# Fitting a minibinder to the helices of a MarR family regulator

How does a small protein grip a surface that is partly oily and partly charged? This largely helical site on the target, a DNA-binding transcriptional regulator of the MarR family, mixes leucines and isoleucine with tyrosines, arginines and a glutamate. Covering nonpolar groups is generally favorable, but polar groups that lose their water need new partners.

Target sequence: MTPTAATERLTDRELAVWRSLLDTTGELRRLLSSELQRVELSTGDYAVLLALTEAADRTLRSSELADAIDWERSRVSHHLGRMEKRGLIRRTECPGDNRGALVVLTEDGYEAIRRASGPHLRAVKRLFADALRPDQLDALAGALESIQNHLDRAAADPDINTDPDTNTDTDTDTTEGHRR

Starting binder, 69 residues: SEKERLKELLKELLEKYNLDEASEYMKKHAGEFGATPEIFDDAFSFAKFFRNLSIEENIDFIVFVYEQR

Structure prediction before any mutation:
């Protein structure tokens, strides 16, 4: 039996799950955004405040923030400007450092996330966690870990990042690094 | 006040114990603060959501949830 282009195609089940993932997470984001508006924060505000609260000395470079919230750096820079005008964060430029400005959580920013996080987590509990049996939550955690591990391997190995059909050269080089 | 007594107790606990141990203590003694064990279970779960919080930040979040009861 010879594999064909059909082995590169999503099965109907795989496609359905992928579409459901996109649709469900999109709906959750919209509902959670609506809940955050009741405490006068956007989803982006909350994401920035959370990353800073968890950071050492409540400080991150703007590039680190961009990575943490999965935004492009120009979008982060613009959003931080708006948050700074509202007094939620403070920025200090770092000339010659390509990691961007130093971003610090203010006292008002700390108070804002403290007031918002209870209602936010209760909404996450109500909208997401309460929908799942314990076995489903465990299975979801396992599935997410599997995907994350696969993505981490793909990022670390250029051969995995290329089309499998074109990856015919198996080097016994150092790309297979250390134990895992 | 009850709030200030809670803050001082939490500081003593978290200087010696981790969040899980402090949570178990507070749940056992919840009645002394006019609360149920569930209130402190919620409060400590709230604080545990955040990574790398200082003791003061943990207390701030725990007391905040307690006051919302």
């Amino acid at each position: 039996m010879t594999p064909t282009a059909a082995t590169e195609r999503l099965t109907d089940r795989e496609l359905a799950v992928w579409r459901s993932l996109l649709d469900t997470t999109g709906e959750l984001r919209r509902l959670l955004s609506s809940e955050l508006q009741r405490v006068e924060l956007s989803t982006g505000d909350y994401a920035v405040l959370l990353a800073l609260t968890e950071a050492a000395d409540r400080t991150l470079r703007s590039s680190e923030l961009a990575d943490a919230i999965d935004w492009e750096r120009s979008r982060v820079s613009h959003h931080l400007g708006r948050m700074e005008k509202r007094g939620l964060i403070r920025r200090t430029e770092c000339p010659g450092d390509n990691r961007g400005a130093l971003v610090v959580l203010t006292e008002d920013g700390y108070e804002a996330i403290r007031r918002a996080s209870g209602p936010h987590l209760r909404a996450v509990k109500r909208l997401f966690a309460d929908a799942l049996r314990p076995d489903q939550l465990d299975a979801l955690a396992g599935a997410l870990e599997s995907i994350q591990n696969h993505l981490d391997r793909a990022a670390a190995d250029p051969d995995i990042n290329t089309d499998p059909d074109t990856n015919t050269d198996t080097d016994t080089d150092t790309t297979e690094g250390h134990r895992r | 006040s009850e709030k200030e007594r809670l803050k001082e107790l939490l500081k003593e606990l978290l200087e010696k114990y981790n969040l899980d141990e402090a949570s178990e203590y507070m749940k056992k003694h919840a009645g002394e603060f006019g609360a149920t064990p569930e209130i402190f279970d919620d409060a400590f779960s709230f604080a545990k959501f955040f990574r790398n919080l200082s003791i003061e930040e943990n207390i701030d979040f725990i007391v905040f949830v307690y006051e919302q009861r």

Every structure and binding effect described here is computed rather than measured. Each round makes one mutation in the best design so far.

## Round 1: asparagine 52 to tyrosine

The binder's Asn52, in a loop, only grazes the target's Glu54. What happens with tyrosine there?

Prediction: The variant comes out far behind, so Asn52 stays. The model cannot place this binder reliably, leaving no contacts to explain the loss.

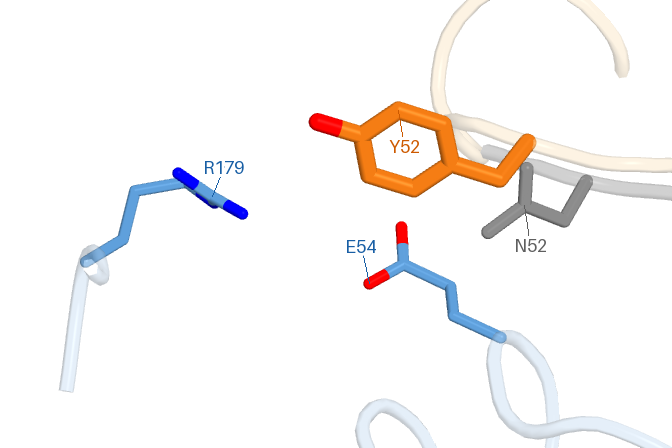
Asparagine 52 (gray) to tyrosine (orange), with the target's Glu54 and Arg179 (blue). Throughout, dashed lines are the polar contacts of just the one model drawn; the discussion ignores those that don't recur across predictions.

## Round 2: phenylalanine 61 to arginine

Phe61, in the binder's fourth helix, rests against the target's Tyr110 and Arg114. How does arginine compare?

Prediction: It is expected to make a weaker binder, and Phe61 remains. The pose is uncertain, but a positive charge may be unwelcome beside the target's Arg114.

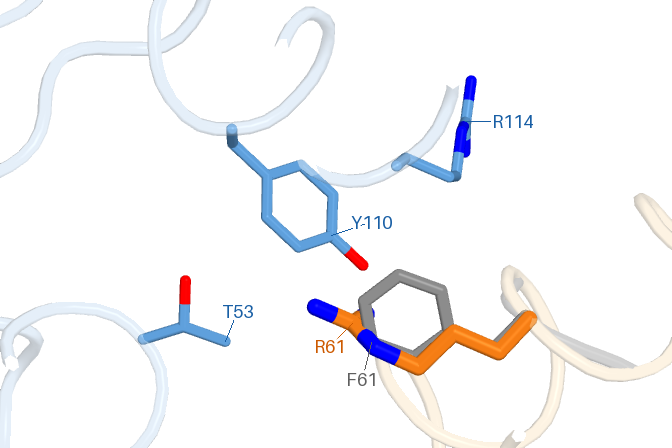
Phenylalanine 61 to arginine, overlaid on the earlier pose, with the target's Thr53, Tyr110 and Arg114.

## Round 3: phenylalanine 64 to alanine

In the same helix, the binder's Phe64 lies against the target's Arg114 and Arg115. What does trimming it to alanine do?

Prediction: Computed binding hardly changes, and the mutation is not kept. Alanine still meets the target's Arg114, suggesting that the ring adds little overall.

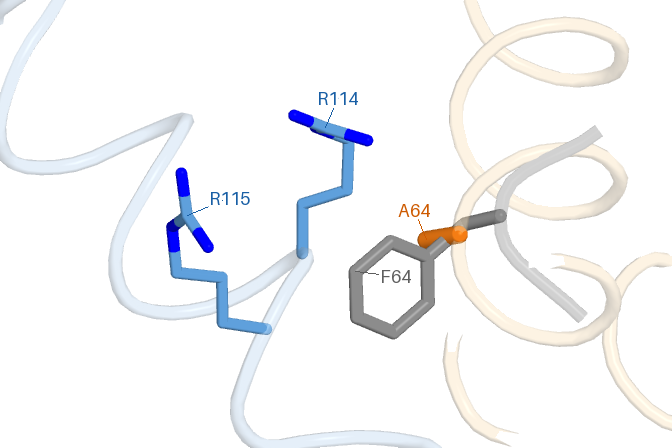
Phenylalanine 64 to alanine, with the target's Arg114 and Arg115.

## Round 4: phenylalanine 46 to tyrosine

Phe46, in the binder's third helix, touches the target's Ser117, Gly118 and Leu121. What difference does tyrosine's hydroxyl make?

Prediction: The designs come out about level, so Phe46 stays. Tyrosine touches the target's Gly118 and Leu121 and hydrogen-bonds to Arg122 and the Gly118 backbone. Those bonds may merely repay the cost of shedding water.

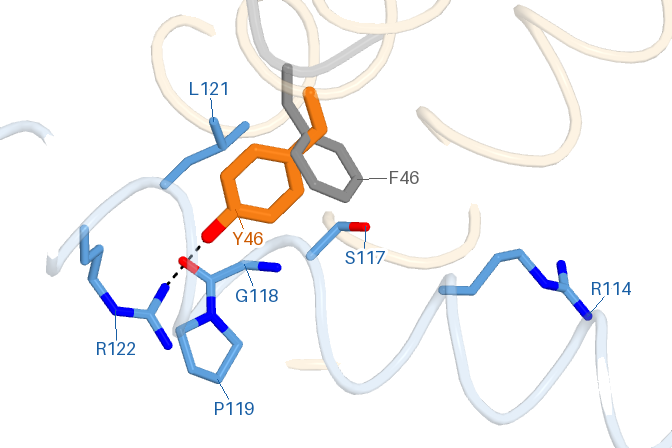
Phenylalanine 46 to tyrosine, with the target's Ser117, Gly118, Leu121 and Arg122.

## Round 5: phenylalanine 50 to leucine

The binder's loop residue Phe50 sits against the target's Leu50 and Ser117. How does a leucine fare in its place?

Prediction: This is a far poorer predicted binder, and Phe50 is retained. No dependable pose emerges, though the starting interface may rely on the ring's broad surface.

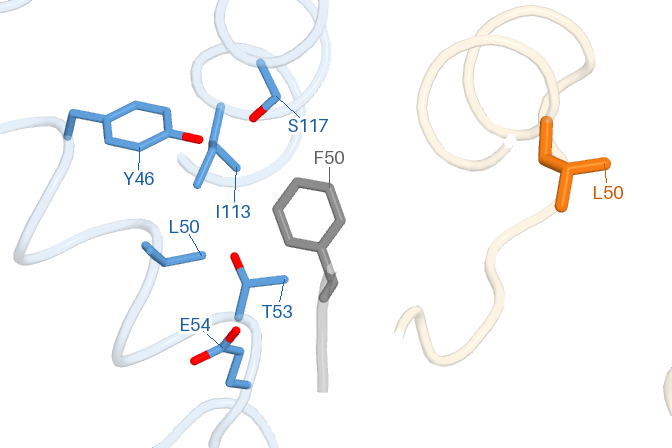
Phenylalanine 50 to leucine, overlaid on the earlier pose, with the target's Leu50, Thr53, Ile113 and Ser117.

## Round 6: phenylalanine 46 to valine

What if the binder's Phe46, lying across the target's Ser117, Gly118 and Leu121, becomes valine?

Prediction: The variant is predicted to bind far more tightly and becomes the best design so far. Valine keeps the contacts with the target's Ser117 and Leu121, while the binder's Phe61 now reaches the target's Ile113. A compact side chain may let the helices settle together better than either aromatic ring does.

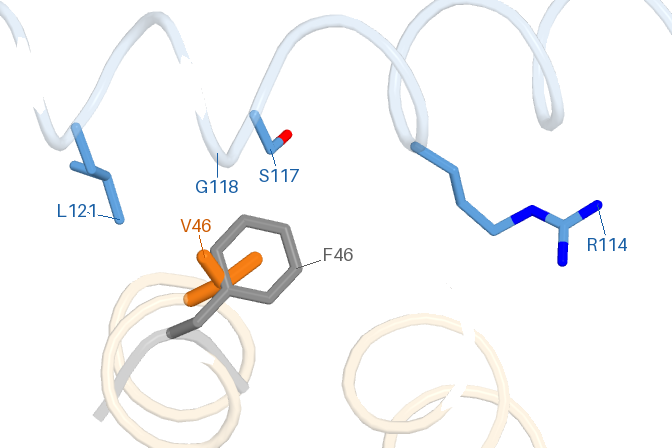
Phenylalanine 46 to valine, with the target's Ser117, Gly118 and Leu121.

## Round 7: aspartate 60 to tryptophan

Asp60, in the binder's fourth helix, touches and hydrogen-bonds to the target's Tyr110. What does tryptophan do here?

Prediction: It falls far behind and is dropped. With no trustworthy pose, the cause is uncertain, but tryptophan removes a hydrogen-bond acceptor and may be too bulky.

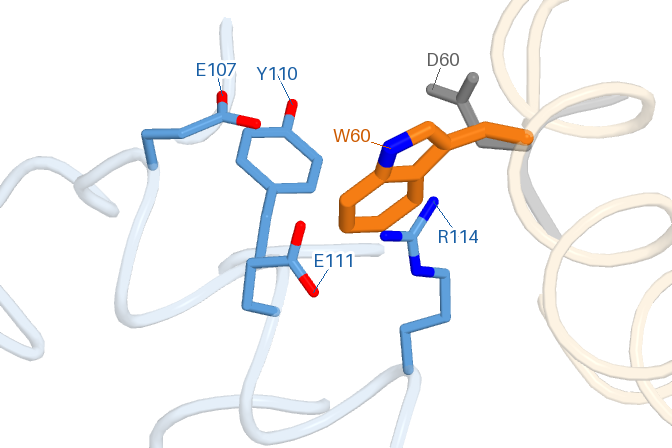
Aspartate 60 to tryptophan, with the target's Glu107, Tyr110, Glu111 and Arg114.

## Round 8: phenylalanine 50 to threonine

The binder's Phe50 now contacts the target's Leu50, Thr53, Glu54, Ile113 and Ser117. How does small, polar threonine compare?

Prediction: Weaker binding is expected, so Phe50 stays. Threonine reaches only the target's Leu50 and Thr53, and the binder's Phe61 loses the target's Ile113. Two new links apparently cannot offset the lost packing: a salt bridge from binder Asp42 to target Arg122, and a hydrogen bond from binder Asn52 to the target's Glu54 backbone.

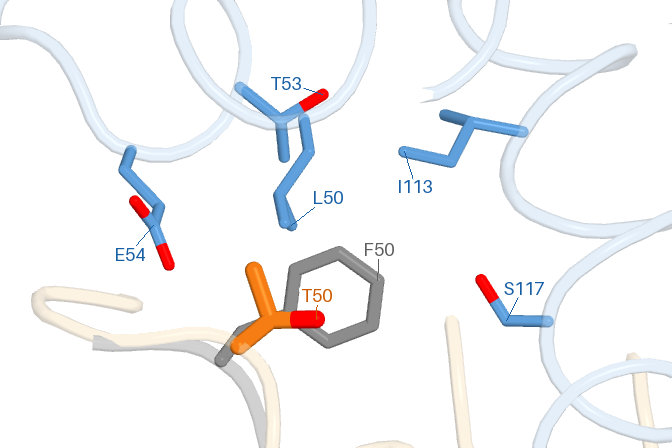
Phenylalanine 50 to threonine, with the target's Leu50, Thr53, Glu54, Ile113 and Ser117.

## Round 9: serine 45 to alanine

Ser45, in the binder's third helix, just brushes the target's Leu121. What follows if it becomes alanine?

Prediction: Modelled binding is about the same, and serine remains. Alanine makes the same faint contact, as might be expected at the interface's edge.

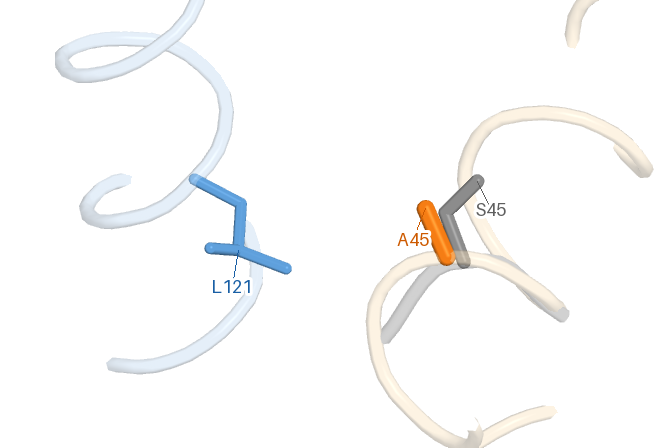
Serine 45 to alanine, with the target's Leu121.

## Round 10: phenylalanine 49 to tryptophan

Also in the third helix, the binder's Phe49 leans on the target's Leu50 and Leu121. How does the larger tryptophan fare?

Prediction: It comes out ahead, and Trp49 is carried forward. It keeps both leucine contacts and adds a hydrogen bond to the target's Tyr46. The gain probably comes from the ring NH, which phenylalanine lacks.

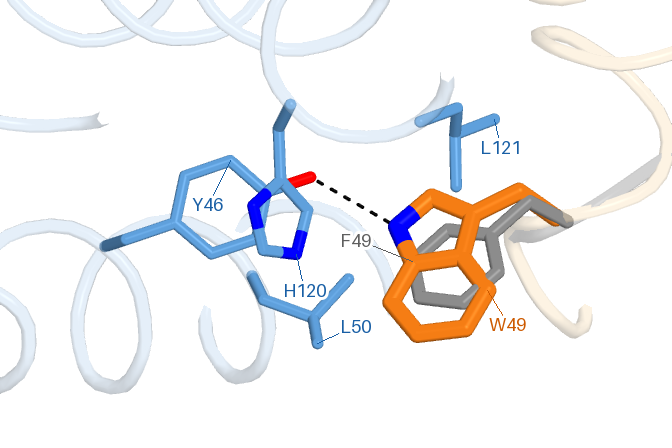
Phenylalanine 49 to tryptophan, with the target's Tyr46, Leu50, His120 and Leu121.

## Round 11: phenylalanine 64 to proline

The binder's Phe64 still rests on the target's Arg114 and Arg115. What happens with proline?

Prediction: The result is roughly a tie, and proline is not adopted. It touches the target's Arg114, with which the binder's Asp60 gains packing and a backbone hydrogen bond. Proline's tendency to strain helices may cancel any benefit.

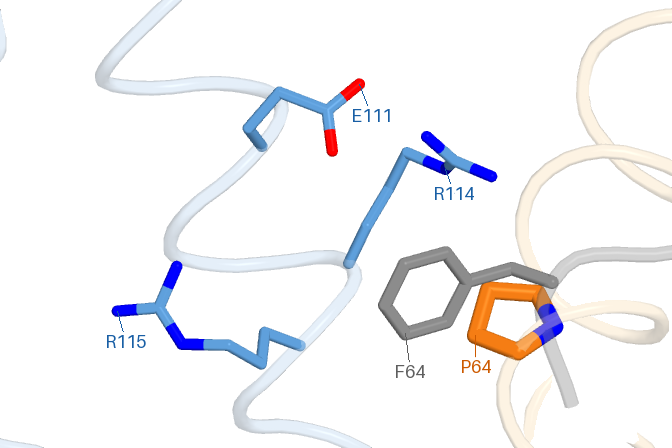
Phenylalanine 64 to proline, with the target's Glu111, Arg114 and Arg115.

## Round 12: phenylalanine 64 to alanine

With Val46 and Trp49 in the binder, what does alanine do in place of Phe64, which contacts the target's Arg114 and Arg115?

Prediction: This time it gives a better predicted binder, and Ala64 is kept. Alanine touches the target's Arg114, which gains a backbone hydrogen bond with binder Asp60 and a salt bridge with binder Glu67. The binder's Gln68 also hydrogen-bonds to the target's Arg115 backbone. Removing the ring may let these neighbors approach, given the earlier mutations.

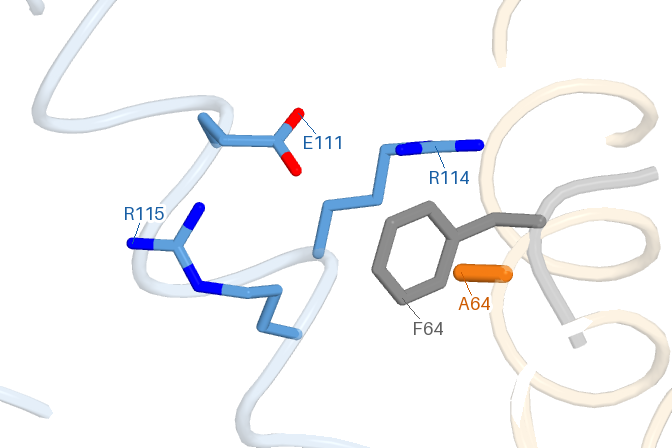
Phenylalanine 64 to alanine, with the target's Glu111, Arg114 and Arg115.

## Round 13: glutamate 57 to isoleucine

Glu57, in the binder's fourth helix, forms a salt bridge with the target's loop residue Arg58. How does nonpolar isoleucine compare?

Prediction: The variant is predicted to bind far worse, so Glu57 stays. Isoleucine lies against the target's Tyr110, apparently a poor exchange for the charge pair, even with a new contact between binder Leu53 and target Thr53.

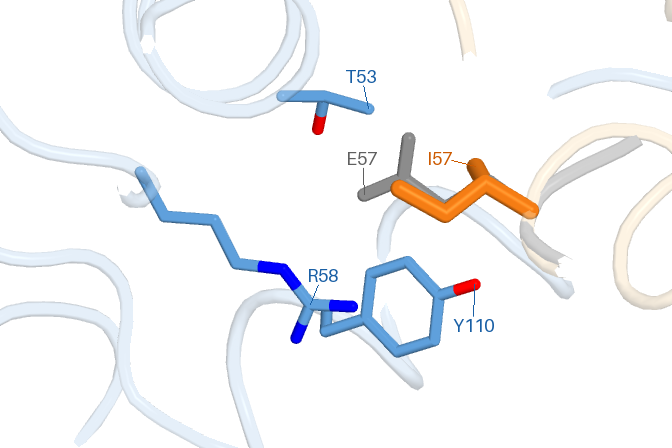
Glutamate 57 to isoleucine, with the target's Thr53, Arg58 and Tyr110.

## Round 14: phenylalanine 50 to leucine

In the best design so far, Phe50 meets the target's Leu50, Thr53, Ile113 and Ser117. What does leucine do in this setting?

Prediction: Expected binding is essentially unchanged, and Phe50 remains. Leucine only skims the target's Leu50 and Glu54, so its contacts do not explain the contrast with round 5. Perhaps the rest of the interface now compensates.

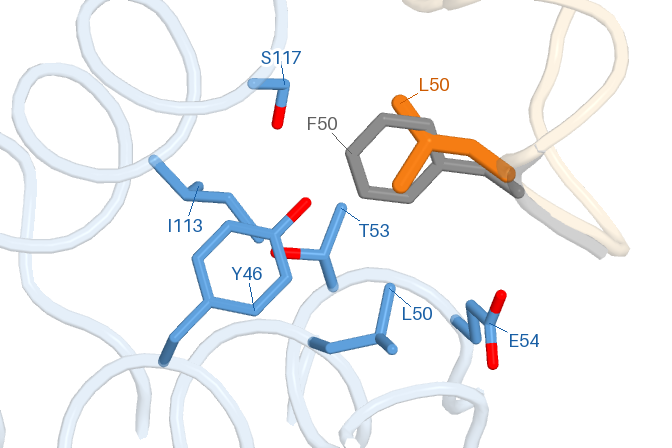
Phenylalanine 50 to leucine, with the target's Leu50, Thr53, Glu54, Ile113 and Ser117.

## Round 15: tryptophan 49 to phenylalanine

The binder's Trp49 hydrogen-bonds to the target's Tyr46 and covers its Leu50 and Leu121. What if phenylalanine returns?

Prediction: The reversal comes out behind and is discarded. Both leucine contacts survive, and binder Glu57 picks up target Tyr110, but the hydrogen bond disappears, which supports a role for it.

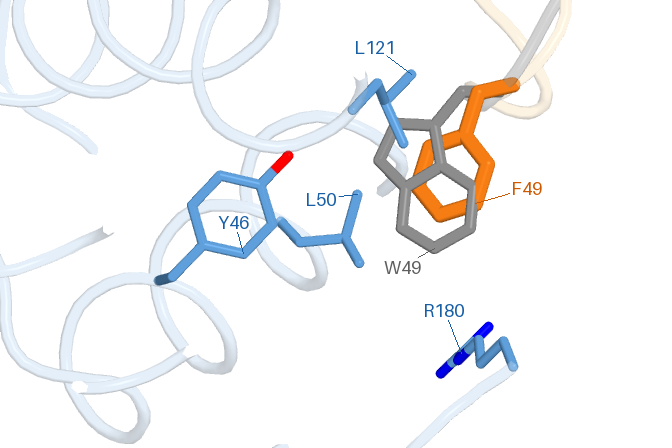
Tryptophan 49 to phenylalanine, with the target's Tyr46, Leu50 and Leu121.

## Round 16: tryptophan 49 to leucine

How does leucine fare in place of the binder's Trp49, which engages the target's Tyr46, Leu50 and Leu121?

Prediction: A much weaker binder is expected, and Trp49 stays. Leucine makes only glancing contact with the target's Glu54 and Leu121. Losing packing as well as the hydrogen bond probably explains why it fares worse than phenylalanine.

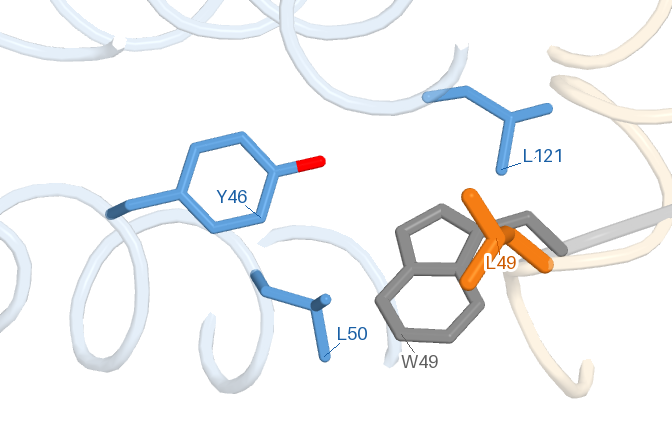
Tryptophan 49 to leucine, with the target's Tyr46, Leu50 and Leu121.

## Round 17: aspartate 60 to asparagine

The binder's Asp60 touches and hydrogen-bonds to the target's Tyr110 and shares a backbone hydrogen bond with its Arg114. What changes with neutral asparagine?

Prediction: The design is predicted to bind more weakly, so Asp60 remains. Both hydrogen bonds persist, although packing against the target's Tyr110 is lost. The negative charge may matter near the target's Arg114.

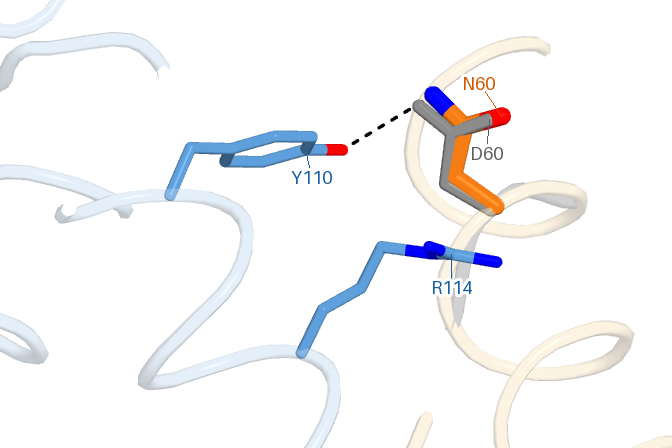
Aspartate 60 to asparagine, with the target's Tyr110 and Arg114.

## Round 18: phenylalanine 50 to arginine

What happens when arginine replaces the binder's Phe50 against the target's Leu50, Thr53, Ile113 and Ser117?

Prediction: This variant lands far behind and is set aside. Arginine touches the target's Leu50 and Ile113 and hydrogen-bonds to Ser117, but binder Trp49 loses its bond to target Tyr46. Placing a charge on this largely nonpolar patch is probably costly.

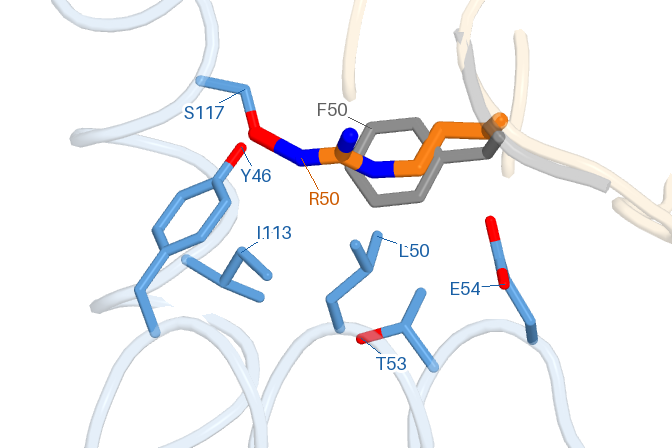
Phenylalanine 50 to arginine, with the target's Tyr46, Leu50, Ile113 and Ser117.

## Which design comes out best?

The design from round 12 is predicted to bind far better than the start, with a confidently modelled interface. It carries phenylalanine 46 to valine, phenylalanine 49 to tryptophan and phenylalanine 64 to alanine.

Final sequence: SEKERLKELLKELLEKYNLDEASEYMKKHAGEFGATPEIFDDAFSVAKWFRNLSIEENIDFIVAVYEQR

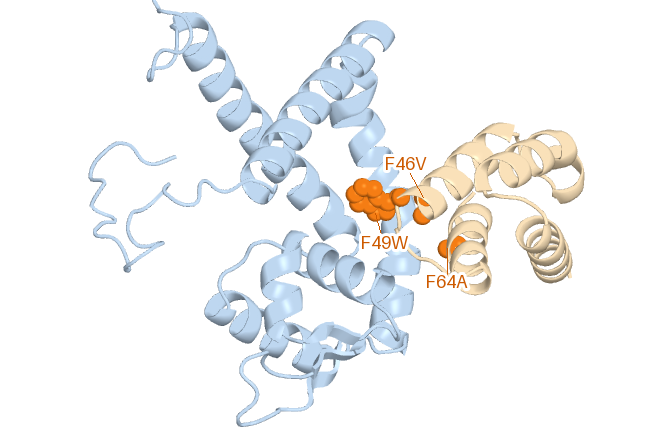
The final complex, with the target pale blue, the binder pale orange and the mutated side chains as orange spheres.

## What does this target want from a binder?

The predictions favor an aromatic core at binder positions 49, 50 and 61, covering the target's Leu50, Leu121, Ile113 and Tyr110. Tryptophan suits position 49, where it also hydrogen-bonds to the target's Tyr46. Phenylalanine is the safest choice tried at 50 and 61; leucine at 50 is tolerated in the final design but not in the starting one.

Beside that core, the predictions favor small side chains: valine at binder position 46 and, once Val46 and Trp49 are present, alanine at 64. They also favor acidic residues near the target's arginines, with binder Glu57 pairing with target Arg58, and binder Asp60 meeting target Tyr110 and Arg114. The binder's Arg51, Glu67 and Gln68 add polar contacts whose individual worth is untested.

The changes to avoid, by these predictions, are arginine at binder positions 50 or 61, threonine at 50, a smaller side chain at 49, tyrosine at 52, and loss of the negative charge at 57 or 60.